Designing a minibinder against a GGDEF domain-containing protein

How can a binder cover an oily patch and still suit the charges around it? This site on a GGDEF domain-containing protein presents leucines, valines and a tyrosine on helices, alongside acidic residues, arginines and histidines.

Target sequence: MAEAAADRAAAARDRAEAERLRDEAAAMLTLAATDELTGAWSRRFGLDELEKTRVRAHREETRLVLVFVDVDKLKHINDQHGHQAGDELLGLIGYVVRAHLRPYDVAVRYGGDEFVCGIPNTSEADARARFGEIATVLKLLDREHSISFGVAEAGLGESLNRLIMRADADLLQARESRRFA

Starting 92-residue minibinder: ERDFLNREFLNFIASFLQRRSEADKEGRKKLVEEYKEYFREYFEEYIDQADDEEKEELRRFQEEMVEVIEDEDLDEKEKGRKFFKLLIKARR

Predicted structure:
């Protein structure tokens, strides 16, 4: 009786330790895969996460919207105020984007001044509204700097690369409309 | 991770700046008191659950936010820049 109780206690401690070690390993992998400046996924790990999201949406026959994001005038900020100022802006943008995303949404730092976000179970209109809100918050905090973004909803059988390219094309069209509006 | 630095918090800041820019002098006084109350209530849960060191950091951050909100000499652009700096500092 006492020996069996001791065995159960030892097994419980072993399970708790294994779970703790698994949690620690998961946290370390997230830190390695995450862009330290912005908190978004690094490009390589983030593209893997986006592909997992796309495959799941296809399998479950649910909607997926991709948002391509560009940081307005980052080069000018770096040239005028140094790279520390650009890094602070990127850090803030990464934070504001992630704060407006759900846990299962994916944010990737795709390039130096570019993000790609995967938003499952949403419409193009809702994604545009959310990123419009993000842009508004950023402008209120720093009136001359914000983001531009483009949106594309995943089509049947569409590859991740094509989806990213369509979102990027939408961004370019949106910028040209602002310039001539 | 900084749980209090979320969408709701950012929206409070943005809302304050936007509504203050549209308000007259009397409206601005009301908004200051309204947003001081919002931030007090917002931080209350986080402070109550924090350890002693984090409580002090949260109280200090709360005070810095209130100082920006209350400062009658700052326009919305100046307040926005100060909030920007506080948010960057708090993320670290």
């Amino acid at each position: 009786m006492a020996e069996a109780a001791a065995d159960r206690a030892a097994a419980a401690r072993d399970r708790a330790e294994a779970e703790r070690l698994r949690d620690e390993a998961a946290a370390m992998l997230t830190l390695a895969a995450t862009d330290e400046l912005t908190g978004a996924w690094s490009r390589r790990f983030g593209l893997d996460e986006l592909e997992k999201t796309r495959v799941r949406a296809h399998r479950e026959e649910t909607r997926l919207v991709l948002v391509f994001v560009d940081v307005d005038k980052l080069k000018h900020i770096n040239d005028q105020h140094g790279h520390q100022a650009g890094d602070e802006l990127l850090g803030l943008i990464g934070y504001v984007v992630r704060a407006h995303l759900r846990p299962y949404d994916v944010a990737v730092r795709y390039g130096g001044d570019e993000f790609v976000c995967g938003i499952p179970n949403t419409s193009e209109a809702d994604a545009r509204a959310r990123f419009g809100e993000i842009a508004t918050v950023l402008k209120l905090l720093d009136r001359e700097h914000s983001i531009s973004f483009g949106v594309a909803e995943a089509g049947l059988g569409e590859s991740l690369n094509r989806l990213i390219m369509r979102a990027d094309a939408d961004l370019l069209q949106a910028r040209e409309s602002r310039r001539f509006a | 991770e900084r749980d209090f630095l979320n969408r709701e918090f950012l929206n409070f800041i943005a809302s304050f700046l936007q509504r203050r820019s549209e308000a007259d002098k009397e409206g601005r006084k009301k908004l200051v008191e309204e947003y001081k109350e919002y931030f007090r209530e917002y931080f209350e849960e986080y402070i109550d659950q924090a350890d002693d060191e984090e409580k002090e950091e949260l109280r200090r951050f709360q005070e810095e936010m209130v100082e920006v909100i209350e400062d009658e000499d700052l326009d919305e652009k100046e307040k926005g820049r100060k909030f920007f700096k506080l948010l960057i500092k708090a993320r670290r």

All structures and binding effects described here are computed, and none is measured. Each trial is made on, and compared with, the best design so far, called the working design. Mutations are always in the binder.

1. What follows from R59->E, in helix 3, where the arginine has no lasting contact with the target? Prediction: The ranking is about level. Glutamate makes no steady contact either, which probably explains why reversing the charge matters little. The starting design stays.

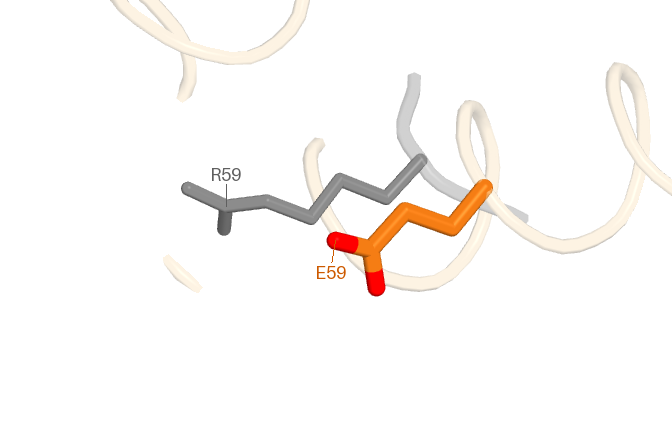
R59->E, with the old side chain gray and the new one orange; target residues, blue in close-ups, are too distant to appear. Here and below, any dashes link polar atoms that lie close in one sampled model; the discussion ignores those that don't recur across predictions.

2. What does K79->A do in helix 4, where the lysine has no regular target partner? Prediction: The variant ranks higher and becomes the working design. Alanine has no regular partner either, so the contacts do not explain the gain.

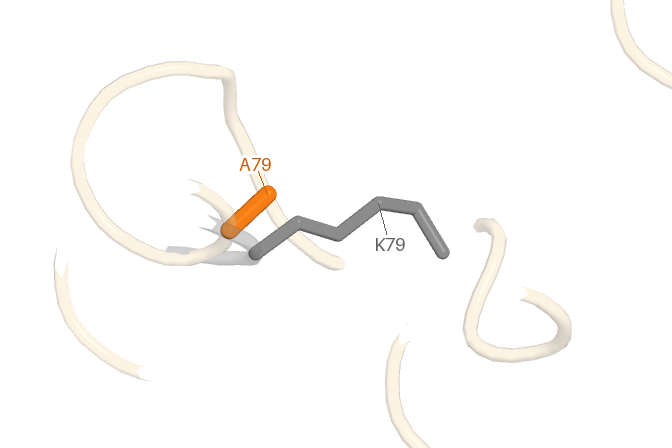
K79->A, with no target residue near enough to draw.

3. In helix 1, binder R7 lies against target H100 and forms a salt bridge with E133, while binder L10 covers target Y95, V96 and H100. How do R7->G and L10->M fare? Prediction: Computed affinity falls sharply, and both are dropped. G7 makes a backbone hydrogen bond with target A99, and M10 meets target Y95, H100 and V137. Losing the salt bridge and putting flexible glycine in a helix are plausible costs, though methionine may contribute.

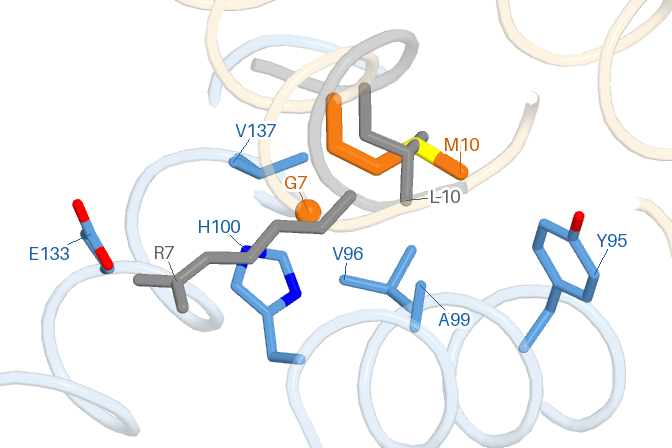
R7->G and L10->M beside target Y95, V96, A99, H100, E133 and V137.

4. Binder loop residue L5 rests on target Y95, while F9 in helix 1 and F83 in helix 4 graze target Y95 and L141, respectively. What comes of L5->Q, F9->Y and F83->M? Prediction: A much weaker binder is expected, and the set is discarded. The variant cannot be placed reliably on the target, so its contacts offer no explanation.

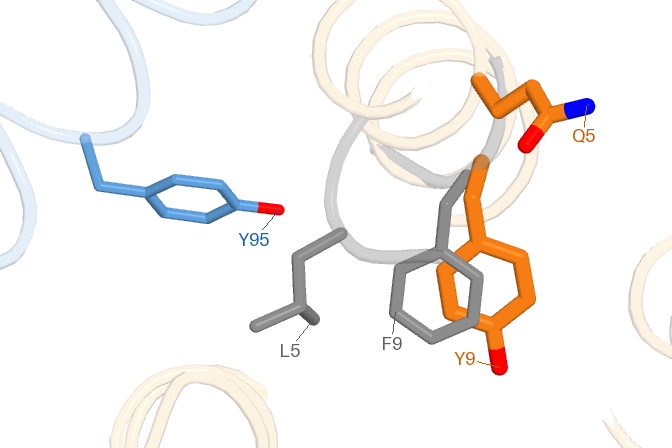
L5->Q and F9->Y near target Y95, overlaid on the earlier design's pose.

5. Binder L5 contacts target Y95, binder R7 engages target H100 and E133, and Q18 in helix 1 brushes target L140. What about L5->F, R7->K and Q18->L? Prediction: The combination ranks far lower and is not kept. F5 and K7 retain the old partners and L18 settles against target L140, while binder F84 loses target D142. These modest differences do not account well for so large a drop.

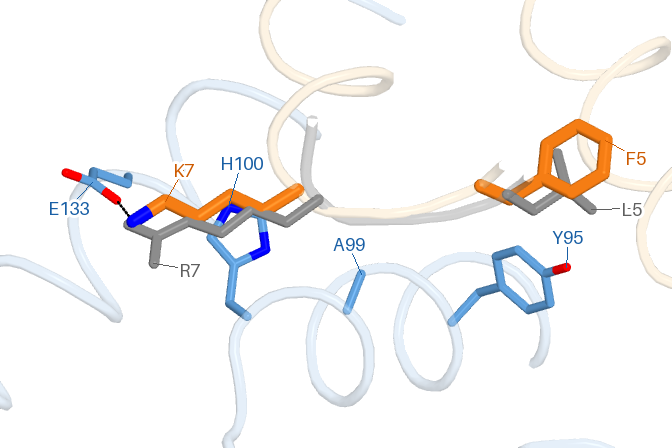
R7->K and L5->F with target Y95, A99, H100 and E133.

6. In the binder's opening loop, E1 pairs with target R98 and N6 skims target Y95 and A99; binder L10 sits on target Y95, V96 and H100. What happens with E1->D, N6->L and L10->G? Prediction: Modelled affinity falls steeply, and the working design stands. No dependable bound arrangement emerges. Removing the leucine side chain may sacrifice hydrophobic burial, but its effect is not separated from the others.

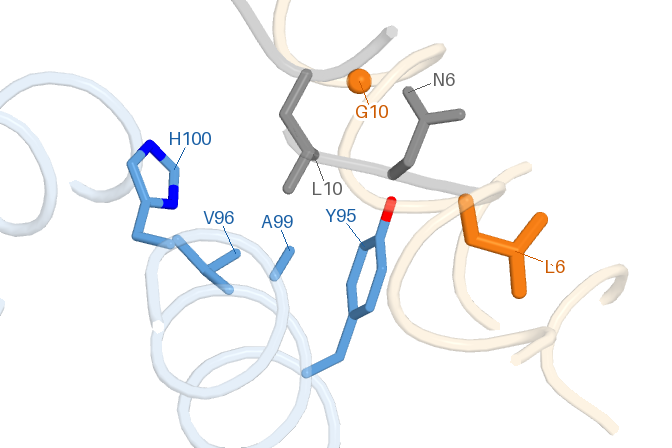
L10->G and N6->L, superimposed on the earlier pose, with target Y95, V96, A99 and H100.

7. In helix 4, F84 touches target E88, L89, L92 and D142. Binder R91 hydrogen-bonds to the backbone of target L37 and G91, leans on G91 and Y95, and approaches the like-charged R98. How do F84->Y and R91->W compare? Prediction: The pair ranks lower and is set aside. Y84 contacts target L92 and H145, while W91 keeps target G91 and Y95 without the hydrogen bonds. The bulkier rings may fit less well, though neither is tested alone.

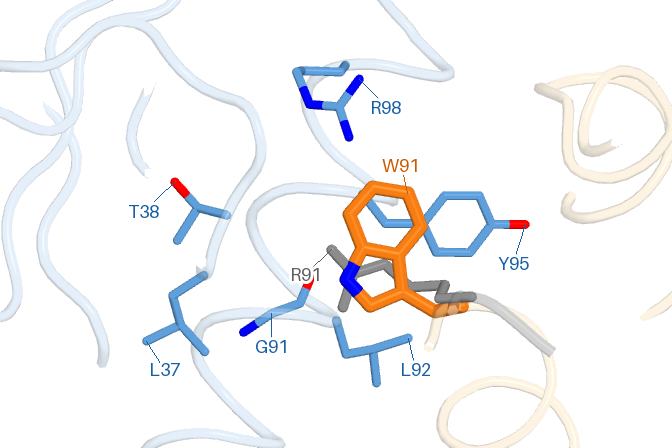
R91->W among target L37, T38, G91, L92, Y95 and R98.

8. Binder N6 has only glancing contact with target Y95 and A99. What is the effect of N6->Y? Prediction: It is predicted to destabilize the complex greatly, so asparagine stays. The variant's position on the target is uncertain. Perhaps the loop needs a shape that asparagine adopts more readily.

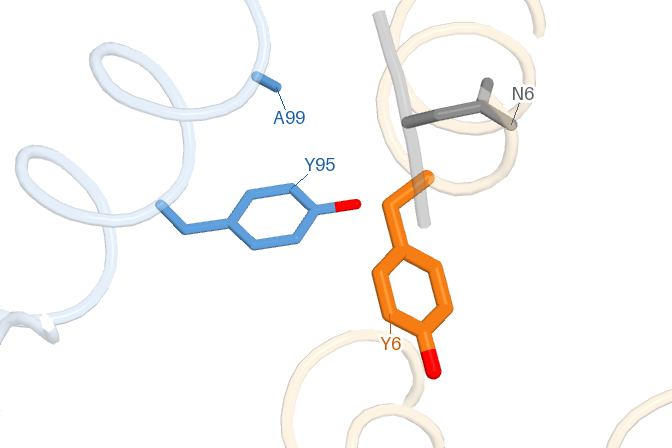
N6->Y near target Y95 and A99.

9. What does N6->E do at that same light contact with target Y95 and A99? Prediction: This variant ranks far lower and is also rejected. E6 still skims both residues, while binder F84 loses target D142 and binder R91 is no longer near target R98. With ring and acid both disfavored, asparagine may matter for local backbone geometry more than for direct contact.

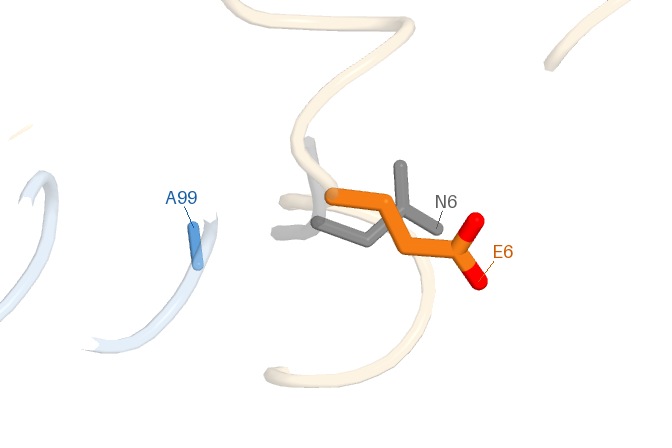
N6->E beside target A99.

10. Binder E1 forms a salt bridge with target R98. In helix 4, E76 grazes target R143, and R81 makes a backbone hydrogen bond with target L141 and a salt bridge with D142. What results from E1->W, E76->L and R81->P? Prediction: Expected affinity falls a long way, and none is retained. W1 and L76 have no steady partners, P81 only brushes target L141, and binder L87 and I88 lose target L92 and E88, respectively. Lost salt bridges and a helix distorted by proline are likely contributors.

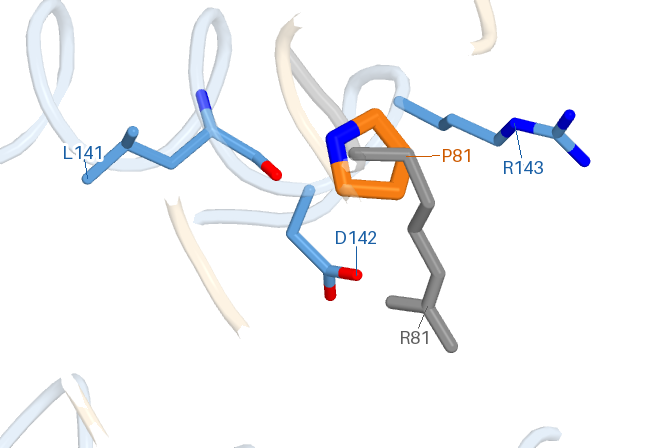
R81->P with target L141, D142 and R143.

11. In helix 4, K85 forms a salt bridge with target E88, while R91 contacts target L37, G91 and Y95 near R98. Where do K85->Y and R91->N lead? Prediction: A stronger binder is expected, and both join the working design. Y85 hardly reaches target E88, and N91 lies against target Y95. Binder E76 now rests on target R143, while binder I88 loses target E88. Relief of repulsion from target R98 may help, but cannot be the whole story, since trial 7 also removes that charge.

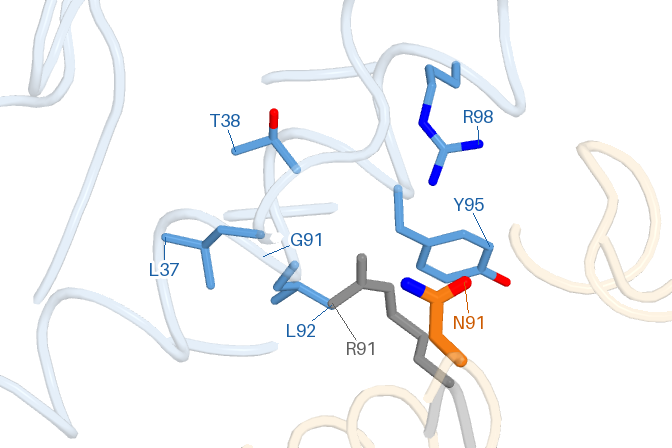
R91->N among target L37, T38, G91, L92, Y95 and R98.

12. Along helix 4, K77 pairs with target E144, F84 touches target E88, L89, L92 and D142, and L87 meets target L92, Y95 and L141. What do K77->E, F84->K and L87->Y bring? Prediction: Together they are predicted to stabilize the complex, and all carry forward. E77 rests on target R143. K84 lies along target L92 and L141, forming a salt bridge with D142 and a hydrogen bond with H145. Y87 covers target L92, Y95 and V96 and hydrogen-bonds to the Y95 backbone. This blend of packing and polar bonds may outweigh the losses: binder R81 gives up its salt bridge, and binder L5 and L10 leave target Y95.

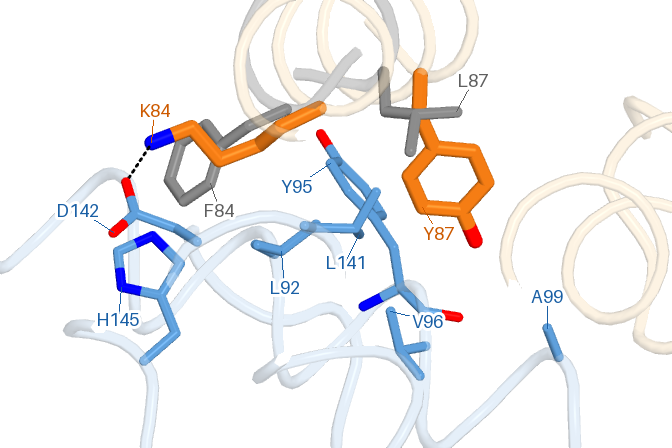
F84->K and L87->Y with target L92, Y95, V96, A99, L141, D142 and H145.

13. Binder L10 now contacts target V96, H100 and V137; binder K84 engages target L92, L141, D142 and H145; and I88 in helix 4 touches target E88 and L92. How about L10->F, K84->R and I88->M? Prediction: The set ranks much lower and is dropped. F10 spreads further over the hydrophobic patch but leaves target H100. R84 lacks the lysine's bonds to target D142 and H145, M88 loses target L92, and binder Y87 loses its hydrogen bond. Larger side chains may disturb the polar fit.

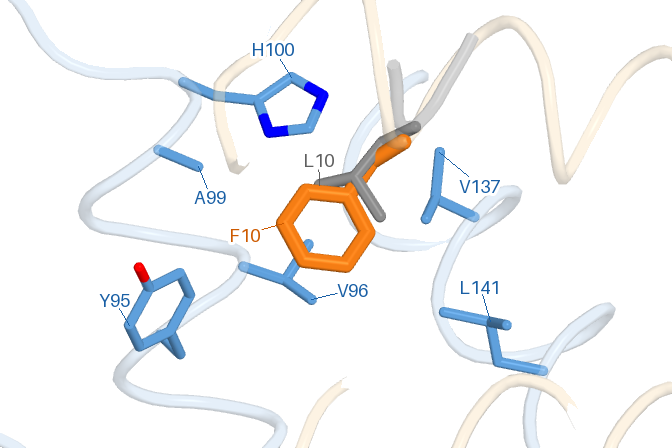
L10->F against target Y95, V96, A99, H100, V137 and L141.

14. Near the end of helix 4, N91 rests on target Y95. What changes with N91->L? Prediction: Computed affinity falls, so N91 remains. Leucine still meets target Y95, but binder Y87 loses its hydrogen bond and binder I88 leaves target E88 and L92. The small polar residue may position these neighbors better.

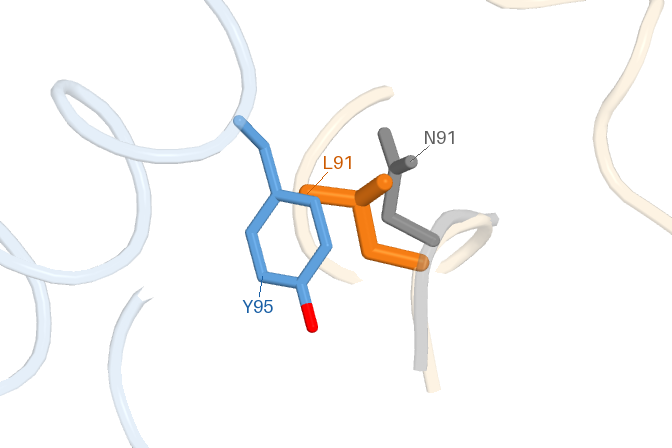
N91->L next to target Y95.

15. Binder R7 engages target H100 and E133, close to the like-charged R130, and binder Y87 covers target L92, Y95 and V96, bonding to the Y95 backbone. What follows from R7->K and Y87->F? Prediction: A far weaker binder is expected, and neither is kept. K7 retains target H100 and E133, while F87 contacts target Y95 and L141 with no hydrogen bond. Binder L10, K84 and I88 each lose some packing. The missing hydroxyl may matter, but lysine at position 7 also features in the drop in trial 5.

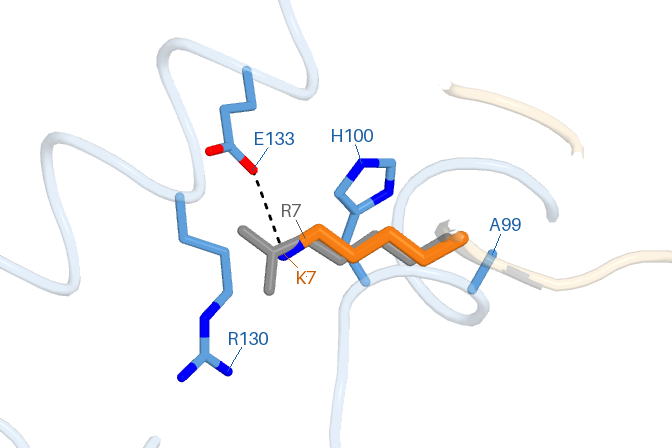
R7->K with target A99, H100, R130 and E133.

16. Binder R7 holds target H100 and E133, and A14 in helix 1 lightly touches target V137 and L140. How do R7->Q and A14->V fare? Prediction: Modelled affinity falls heavily, leaving the working design unchanged. Q7 trades its partners for target A99, bonding to its backbone, and V14 presses on target V137. Binder L10 loses target H100, and binder Y87 loses its hydrogen bond. The missing salt bridge may contribute, although the lysine variants keep it and still rank poorly.

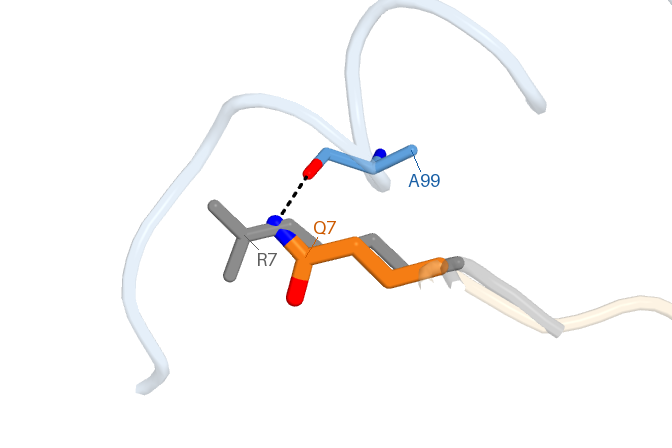
R7->Q beside target A99, with the old binder laid onto the new pose.

The best design overall comes from trial 12 and ranks far higher than the start, with a confidently predicted interface. It carries K77->E, K79->A, F84->K, K85->Y, L87->Y and R91->N.

Final sequence: ERDFLNREFLNFIASFLQRRSEADKEGRKKLVEEYKEYFREYFEEYIDQADDEEKEELRRFQEEMVEVIEDEDLDEEEAGRKFKYLYIKANR

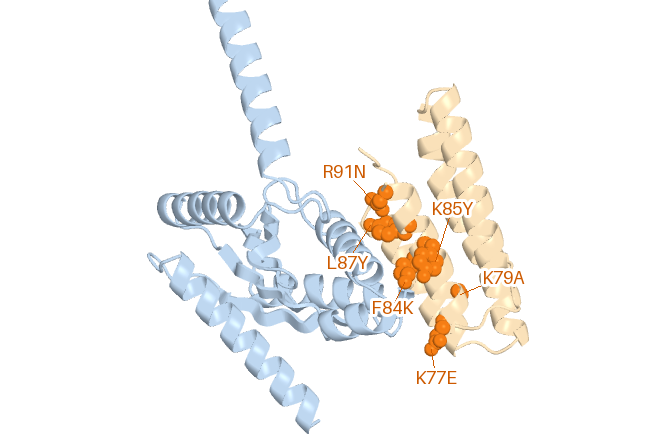
The final complex, with the target pale blue, the binder pale orange and side chains that differ from the start as orange spheres.

What does this target want from a binder? The predictions favor two helices that combine hydrophobic cover with well-placed polar groups. On helix 1, that means arginine at 7 for target H100 and E133, asparagine at 11 for a hydrogen bond to E133, and leucines at 10 and 17 for target V96, V137 and L140. On helix 4, they favor lysine at 84 reaching target D142 and H145, tyrosine at 87 bonding to the target Y95 backbone, isoleucine at 88 over target L92, and asparagine rather than leucine at 91. Most of these preferences rest on modelled contacts and grouped mutations, whereas single mutations support binder N6, A79 and N91.

The predictions argue against replacing binder N6 and, less directly, against replacing R7 or L10 or putting glycine or proline in the contacting helices. Extra hydrophobic contact is no dependable gain when polar bonds are lost along the way.